A lone aspartate sits in a loop of the target site, sharing the patch with three glutamates and the end of a helix. The protein is 5-formyltetrahydrofolate cyclo-ligase from Candidatus Kinetoplastibacterium, and the binder is a 115-residue nanobody.

Target: MTNKKIRSILKIKRLEMSAEERDIDSDSIQKQLFHWIKNITANSLKTENSLQIATFWPMKLEPNIIWLNNKLSELENVNLSLPVTKDSDRYLEFREWDPSVQLIKGKYGILEPYSKSVITKPNIIFVPTLGYSNVGDRIGYGSGYYDRTLAELINQNYKFITIGIAWDQGLITESYKAAQHDIRLNAIVTPSGWINKSYKEYIP

Starting nanobody: QVQLVESGGALVQPGGSLRLSCAASGFLSKARFLRWYRQAPGKEREWVAGMSRRTGNNSYEDSVKGRFTISRDDARNTVYLQMNSLKPEDTAVYYCNVKRNINYWGQGTQVTVSS

Predicted starting complex, target first:
């Protein structure tokens, strides 16, 4: 089965979710992530460094993490950013976001922060994930922005943690072969729990 | 020790105005965000207004746009929230928040809008 066919099947599965299912499952994802981040920040009791989290603003059929973004912005040592795409760039730029930062509609209909502050070294990156494997392979929407951006950050040789955010029905059970340029995520969080728990080896 | 002290909360009639003040002992110059939150009875605390120091932009929750104005006085180390055209649904405890690399919270001031 081609990646194009897999994406089509996964998009149909998302359309079949009811609004109530999306709300309940989004709440589970958000609570799991919030508790995980709180534990990380609590265990860093003596650090003066802020935890830099690159999050995203959800599209209609993605897990809704708006409550999470707002609650994370209230944590003492957490700073947030959102992705921005540019016409001539093949990469995402992460710009600082907070409830006090206006969101404006970007070129692809994605809300982007009206902010000049670029975050070049995120500690944790939340990755919108259409499909995933048990070992952390990711299928996105096909544009390649996250894959190219993550590859570039890796080439800069510093450590960060990637957390895919996906629905349970995004699990790919067939033999999936990642392309040579695909980036495997450190973990996936779903409404039912965490997948590929190697993220604990990358404490920021 | 850093402390934020809100004041100016009162009982007012619908349509009235209040100005809240937040005394921020000696540290506004390094703040990244200046914010006001509120918590109505039985609800979670919610963001109301904010100011980005770096961009100079002010932002507001939709239900208060055009009625509330956040401002600051750096010489007095004070953040303000001017609240006009108050409605009963604005009744809440209002909290000041200053974000540097760490969040600093005040204790809150009660605003009650009732006829």
């Amino acid at each position: 089965m081609t990646n194009k066919k897999i994406r089509s099947i996964l998009k149909i599965k998302r359309l079949e979710m009811s609004a109530e299912e999306r709300d309940i499952d989004s709440d589970s994802i958000q609570k799991q992530l919030f508790h995980w981040i709180k534990n990380i920040t609590a265990n860093s009791l003596k650090t003066e460094n802020s935890l830099q989290i690159a999050t995203f603003w959800p599209m209609k059929l993605e897990p809704n993490i708006i409550w999470l973004n707002n609650k994370l912005s209230e944590l003492e040592n957490v700073n947030l950013s959102l992705p921005v795409t540019k016409d001539s760039d093949r990469y995402l730029e992460f710009r600082e976001w907070d409830p006090s930062v206006q969101l404006i509609k970007g070129k692809y209909g994605i809300l982007e922060p009206y902010s000049k502050s670029v975050i070049t070294k995120p500690n944790i990156i939340f990755v919108p994930t259409l499909g995933y494997s048990n070992v952390g392979d990711r299928i996105g929407y096909g544009s390649g922005y996250y894959d190219r951006t993550l590859a570039e950050l890796i080439n800069q040789n510093y450590k960060f943690i990637t957390i895919g955010i996906a629905w349970d029905q995004g699990l790919i059970t067939e033999s999936y072969k990642a392309a040579q340029h695909d980036i495997r995520l450190n973990a996936i969080v779903t409404p039912s729990g965490w997948i590929n728990k190697s993220y604990k080896e990358y404490i920021p | 020790q850093v402390q934020l002290v809100e004041s100016g909360g009162a009982l007012v009639q619908p349509g009235g105005s209040l100005r809240l003040s937040c005394a921020a002992s000696g540290f506004l110059s390094k703040a990244r965000f200046l914010r006001w939150y509120r918590q109505a009875p039985g609800k979670e605390r919610e963001w109301v207004a904010g100011m980005s120091r770096r961009t100079g932009n002010n932002s507001y929750e939709d239900s208060v746009k055009g009625r509330f104005t956040i401002s600051r006085d750096d010489a007095r180390n004070t953040v303000y929230l001017q609240m006009n055209s108050l409605k009963p649904e604005d009744t809440a405890v209002y909290y000041c928040n200053v974000k540097r690399n760490i969040n600093y919270w005040g204790q809150g001031t009660q605003v009650t809008v009732s006829s």

All structures and outcomes here are computed, so experiments could tell a different story. Numbering runs sequentially along each chain, not by an antibody scheme. Each trial edits the best nanobody so far, called the reference.

Trial 1 is R32P+F33Y+I102P. In CDR1, R32 bonds to target N79 and E96, and F33 rests on target E96, D98 and V101; in CDR3, I102 meets target E76. For predicted binding, the combination is detrimental. No reliable pose emerges, perhaps because the prolines constrain the loops and remove a salt bridge.

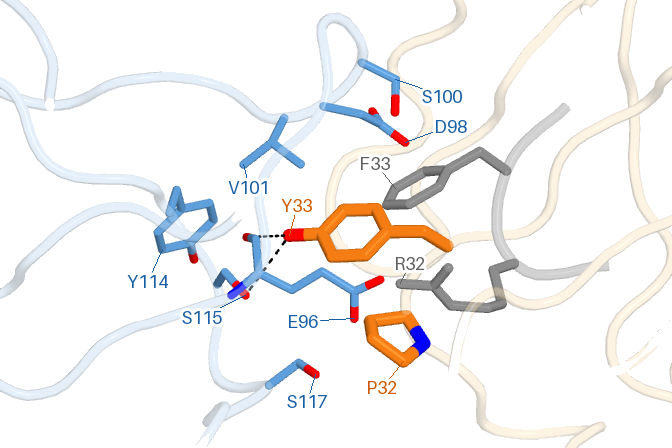
F33Y and R32P (old side chains gray, new orange) near target E96, D98 and V101 (blue). Here and below, any dashes link polar atoms that lie close in one sampled model; the description keeps to bonds found in a majority of the models.

Trial 2, F33Y+N57S+I102R, revisits two of those positions and adds CDR2's N57, which lies against target Y114. Engagement likely intensifies greatly, making this the reference. Y33 keeps the old ring's partners, S57 meets target Q102, and R102 forms a salt bridge with target E76. Matching that charge may help, though no edit is isolated.

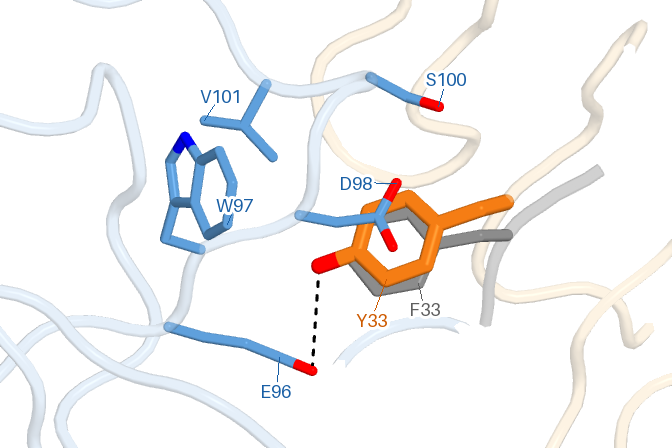
F33Y beside target E96, D98 and V101.

Trial 3 is R32K+N58T. R32 holds target N79 and E96, while the backbone of CDR2's N58 hydrogen-bonds to target Q102. With both edits, the modelled hold loosens sharply. The binder has no dependable placement, so contacts cannot say why.

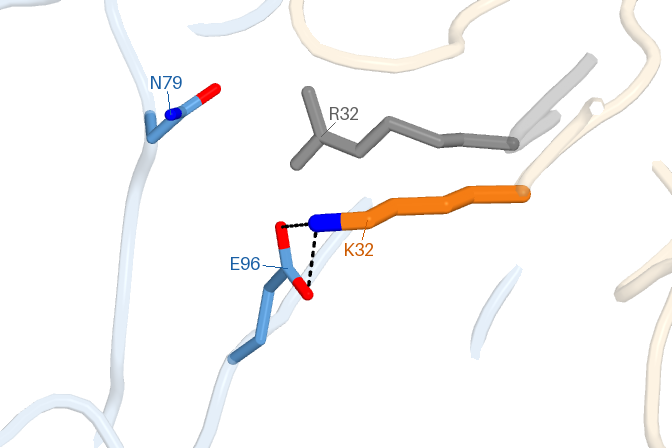
R32K with target N79 and E96.

Trial 4, A31F+S52V, changes a CDR1 alanine with no lasting contact and a CDR2 serine that grazes target S100. It produces tighter predicted binding and is kept. F31 finds no steady partner, but V52 settles against target V101, a hydrophobic pairing that plausibly contributes.

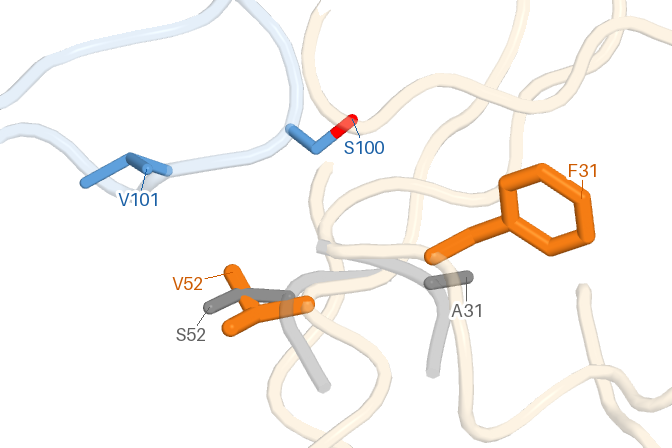
S52V and A31F with target S100 and V101.

Trial 5 is G50A+K99E. CDR2's G50 brushes target S100, and CDR3's K99 hydrogen-bonds to the backbone of target S73 and V78. In silico, the pair should lower affinity steeply, and the pose becomes uncertain. Glutamate cannot donate lysine's bonds to backbone carbonyls, and alanine may crowd the glycine's spot.

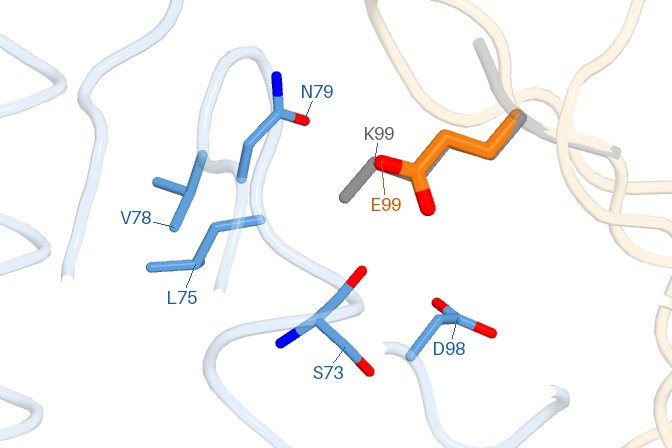
K99E, overlaid on the reference pose, near target S73 and V78.

Trial 6 is Y33E+N103P. Y33 leans on target D98 and V101, and CDR3's N103 bonds to the backbone of target E74 and L75. The computed effect is strongly detrimental, with no convincing pose. An acid beside target D98 may be repelled, and proline could distort CDR3.

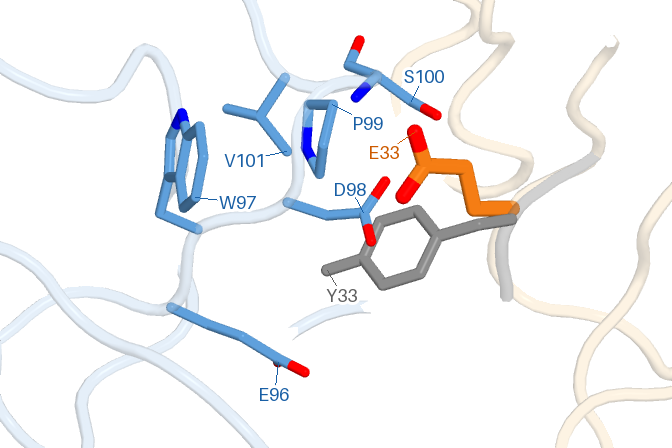
Y33E, overlaid on the reference pose, near target D98 and V101.

Trial 7 is R32K+R53V. R32 pairs with target E96, while CDR2's R53 has no stable partner. Engagement likely intensifies, and both edits carry forward. K32 preserves the salt bridge, V53 stays free, and binder V52 gains target S100. Lysine is evidently acceptable here, which casts suspicion on N58T in trial 3, although the background differs.

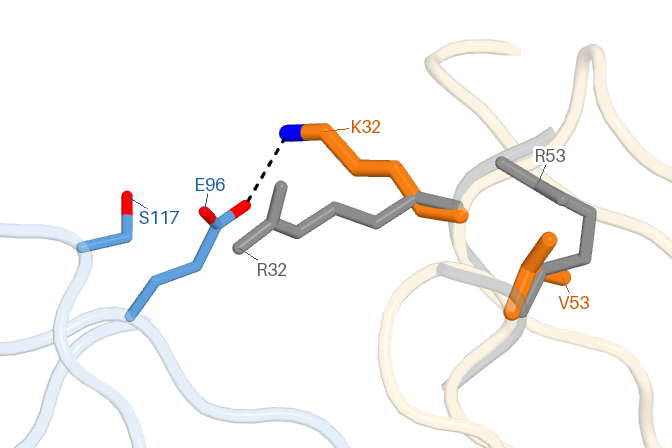
R32K and R53V with target E96 and S117.

Trial 8 is S59N+N103V. CDR2's S59 bonds to the backbone of target P99 and touches S100; N103 bonds to target E74, L75 and E76. The predicted hold tightens, giving a new reference. N59 keeps its bond and spreads across target S100, V101 and Q102. V103 rests on target E76, and binder K99 adds a bond to target L75's backbone. These gains may outweigh the losses, which include binder R45's salt bridge to target E74.

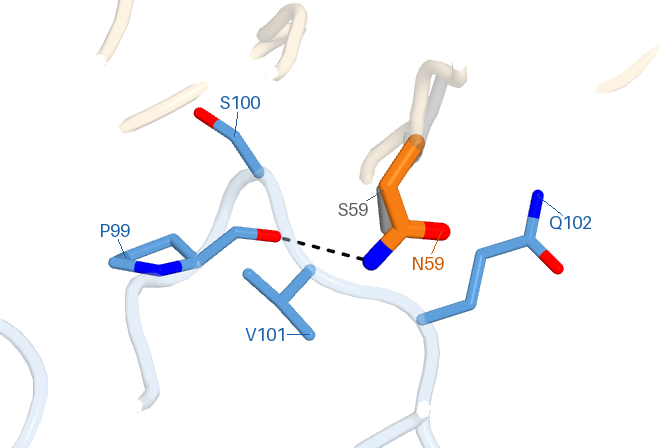
S59N along target P99, S100, V101 and Q102.

Trial 9 is K32R+N101D. K32 pairs with target E96, and CDR3's N101 hydrogen-bonds to target S50 and, backbone to backbone, N77. Computed binding is about equivalent, so the reference stays. R32 adds a bond to target N79, and D101 keeps both links. Either positive side chain seems to suit target E96.

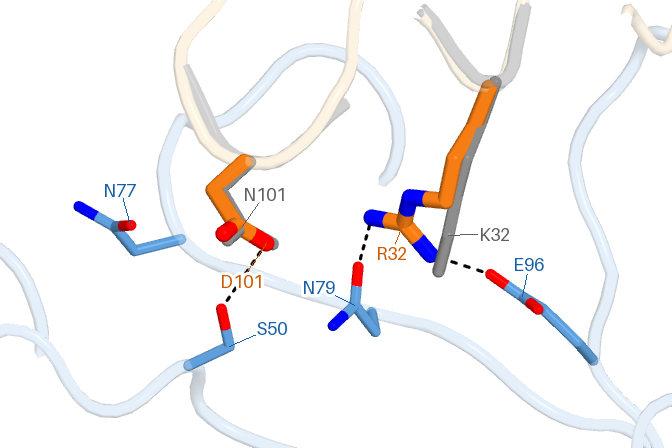
N101D and K32R with target S50, N77, N79 and E96.

Trial 10, Y33R+G50A, replaces the ring on target D98 and the glycine skimming target S100. Modelled affinity falls a long way, and no trustworthy pose remains. Losing the ring, enlarging the glycine or both could be responsible.

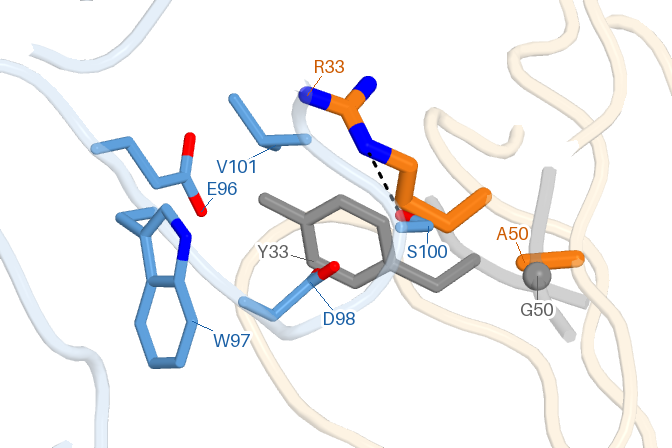
Y33R and G50A near target D98 and S100.

Trial 11 is V52H+N59R+R102K. V52 and N59 together cover the target's P99 to Q102 stretch, while R102 now only grazes target E76 and N77. For predicted binding, the set is detrimental. K102 makes a salt bridge to target E76, but H52 loses target S100 and R59 loses target V101 and Q102. The larger CDR2 side chains probably fit this loop less well.

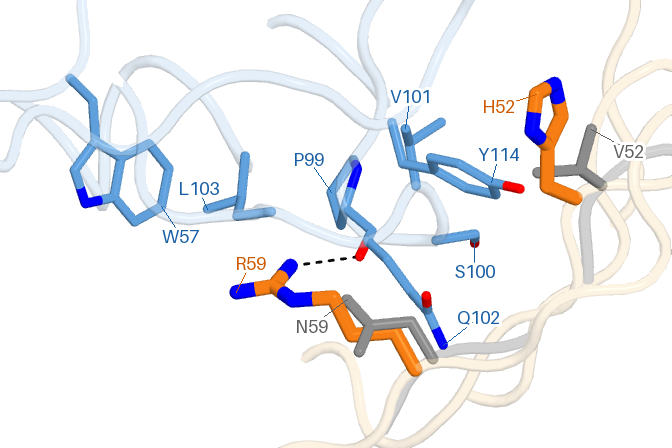
N59R and V52H with target P99 through Q102.

Trial 12 is Y33D+R100T. Y33 sits on target D98, and CDR3's R100 just reaches target N79. Engagement likely fades drastically, leaving the placement unresolved. As in trial 6, exchanging the ring for an acid near target D98 is a reasonable suspect.

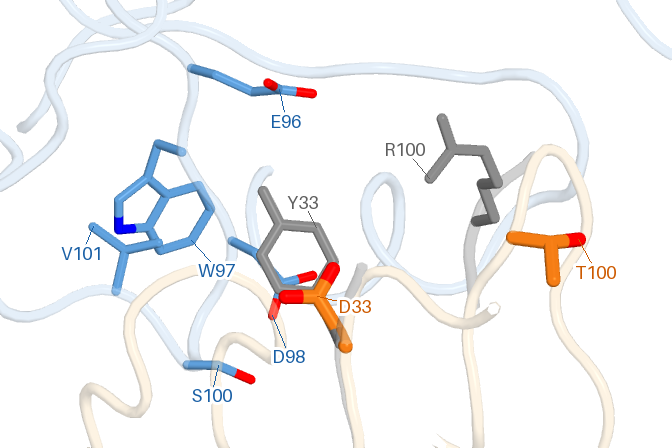
Y33D and R100T, overlaid on the reference pose, with target E96 and D98.

Trial 13 is K99L+R102Y. K99 bonds to the backbone of target S73, L75 and V78; R102 brushes target E76 and N77. With these edits, the hold is expected to loosen greatly. Y102 lies against target N77, but L99 has no steady contact and binder N101 loses both its bonds. This suggests that lysine anchors CDR3 at the end of the target helix.

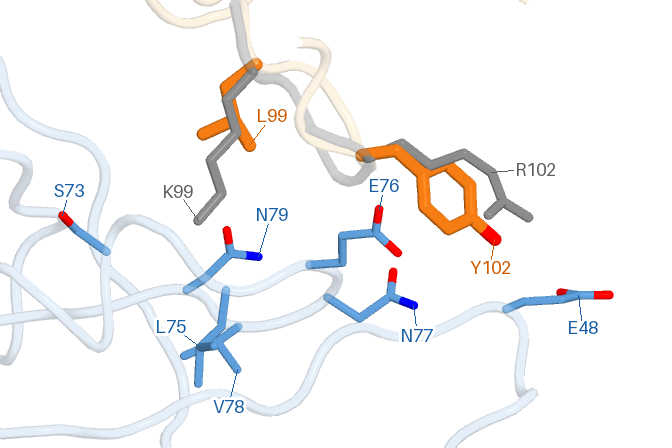
K99L and R102Y with target S73, L75, N77 and V78.

Trial 14 is Y33F+N101Q+R102S. The old residues respectively touch target D98, bond to target S50 and N77, and skim target E76 and N77. Predicted binding roughly matches the reference, which stays. F33 still meets target D98, Q101 trades target S50 for E48, and S102 grazes target E76. The tyrosine hydroxyl looks dispensable.

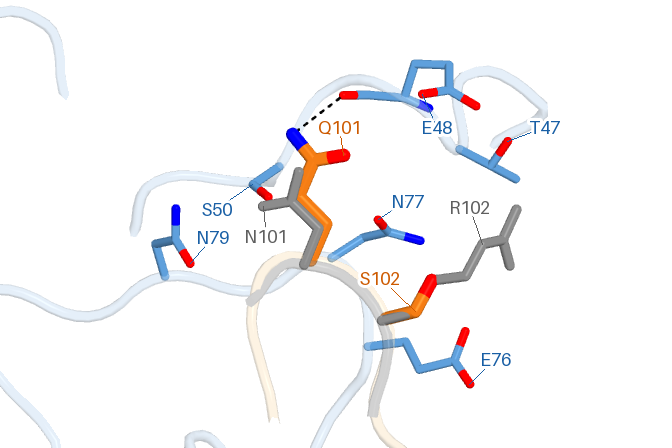
N101Q and R102S near target E48, S50, E76 and N77.

Trial 15, Y33F+R102E, again alters the ring on target D98 and the arginine near target E76. In silico, affinity should hardly change, and the edits are not kept. F33 retains its contact, while E102 sits against target E76 despite their like charges. Charge at binder position 102 apparently matters little in this background.

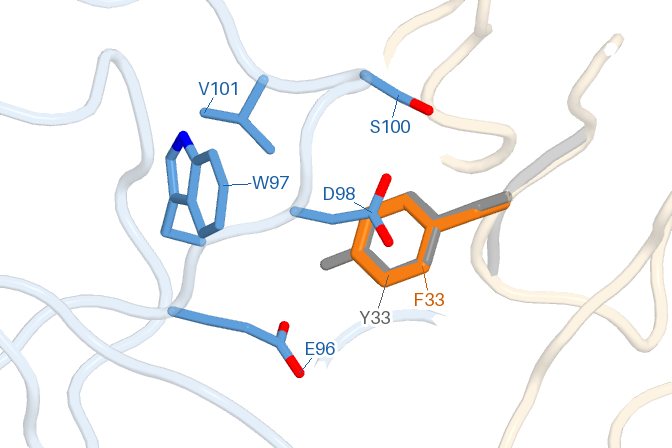
Y33F beside target E96, D98 and V101.

Trial 16, G50F+K99Y, replaces the glycine by target S100 and the lysine bonded to target S73, L75 and V78. The predicted effect is severely detrimental, with no credible pose. Both rings may be too bulky, and tyrosine cannot donate three hydrogen bonds.

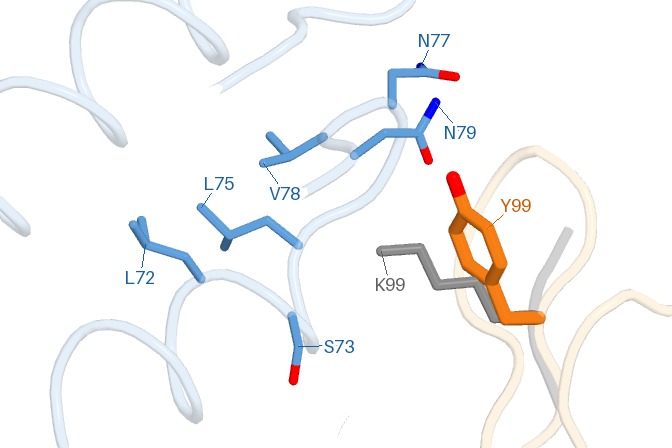
K99Y, overlaid on the reference pose, near target S73, L75 and V78.

Trial 17 is Y33R+N59L+N101H. Y33 touches target D98, N59 spans target P99 to Q102, and N101 bonds to target S50 and N77. Engagement likely fades sharply. R33 gains a salt bridge to target D98, but L59 keeps only target S100, H101 loses target N77, and binder V52 loses its packing. The new charge pairing seemingly cannot make up for poorer loop coverage.

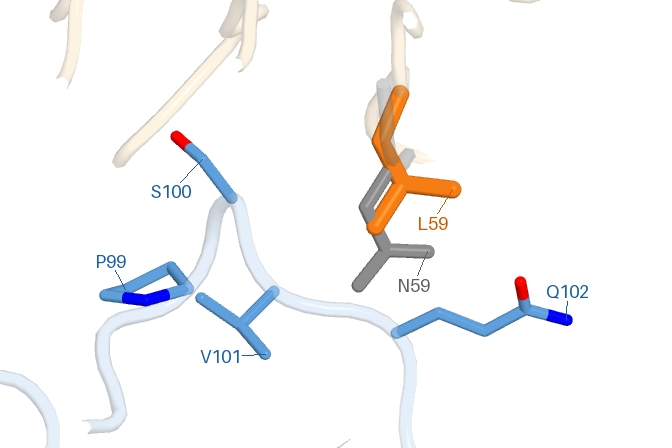
N59L along target P99, S100, V101 and Q102.

The best design is the reference from trial 8, predicted to bind far better than the start. It carries A31F+R32K+F33Y+S52V+R53V+N57S+S59N+I102R+N103V.

Final nanobody: QVQLVESGGALVQPGGSLRLSCAASGFLSKFKYLRWYRQAPGKEREWVAGMVVRTGSNNYEDSVKGRFTISRDDARNTVYLQMNSLKPEDTAVYYCNVKRNRVYWGQGTQVTVSS

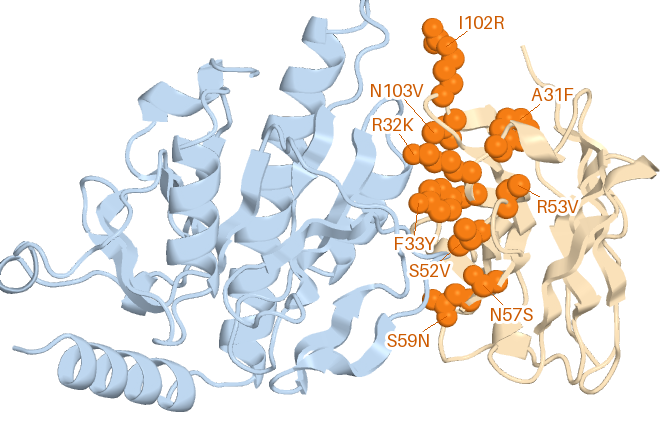
The final complex, with the target pale blue, the binder pale orange and changed side chains as orange spheres.

The predictions favor a binder that answers this target's backbone as well as its acids. That means lysine at binder position 99 for the backbone of target S73, L75 and V78, lysine or arginine at 32 for target E96, and tyrosine or phenylalanine at 33 over target D98. Compact residues, valine at 52 and asparagine at 59, suit the target's P99 to Q102 loop, and valine at 103 fits against target E76. Binder R35 pairs with target D98, and framework Y37 and W105 rest on target E74, though no trial tests them.

Binder positions 101 and 102 appear more forgiving, accepting several polar or charged residues. The predictions disfavor designs that replace binder K99, put a charge at 33, enlarge G50 or add prolines to the contacting loops. Because every trial combines edits, these warnings come from recurring patterns and not from isolated tests.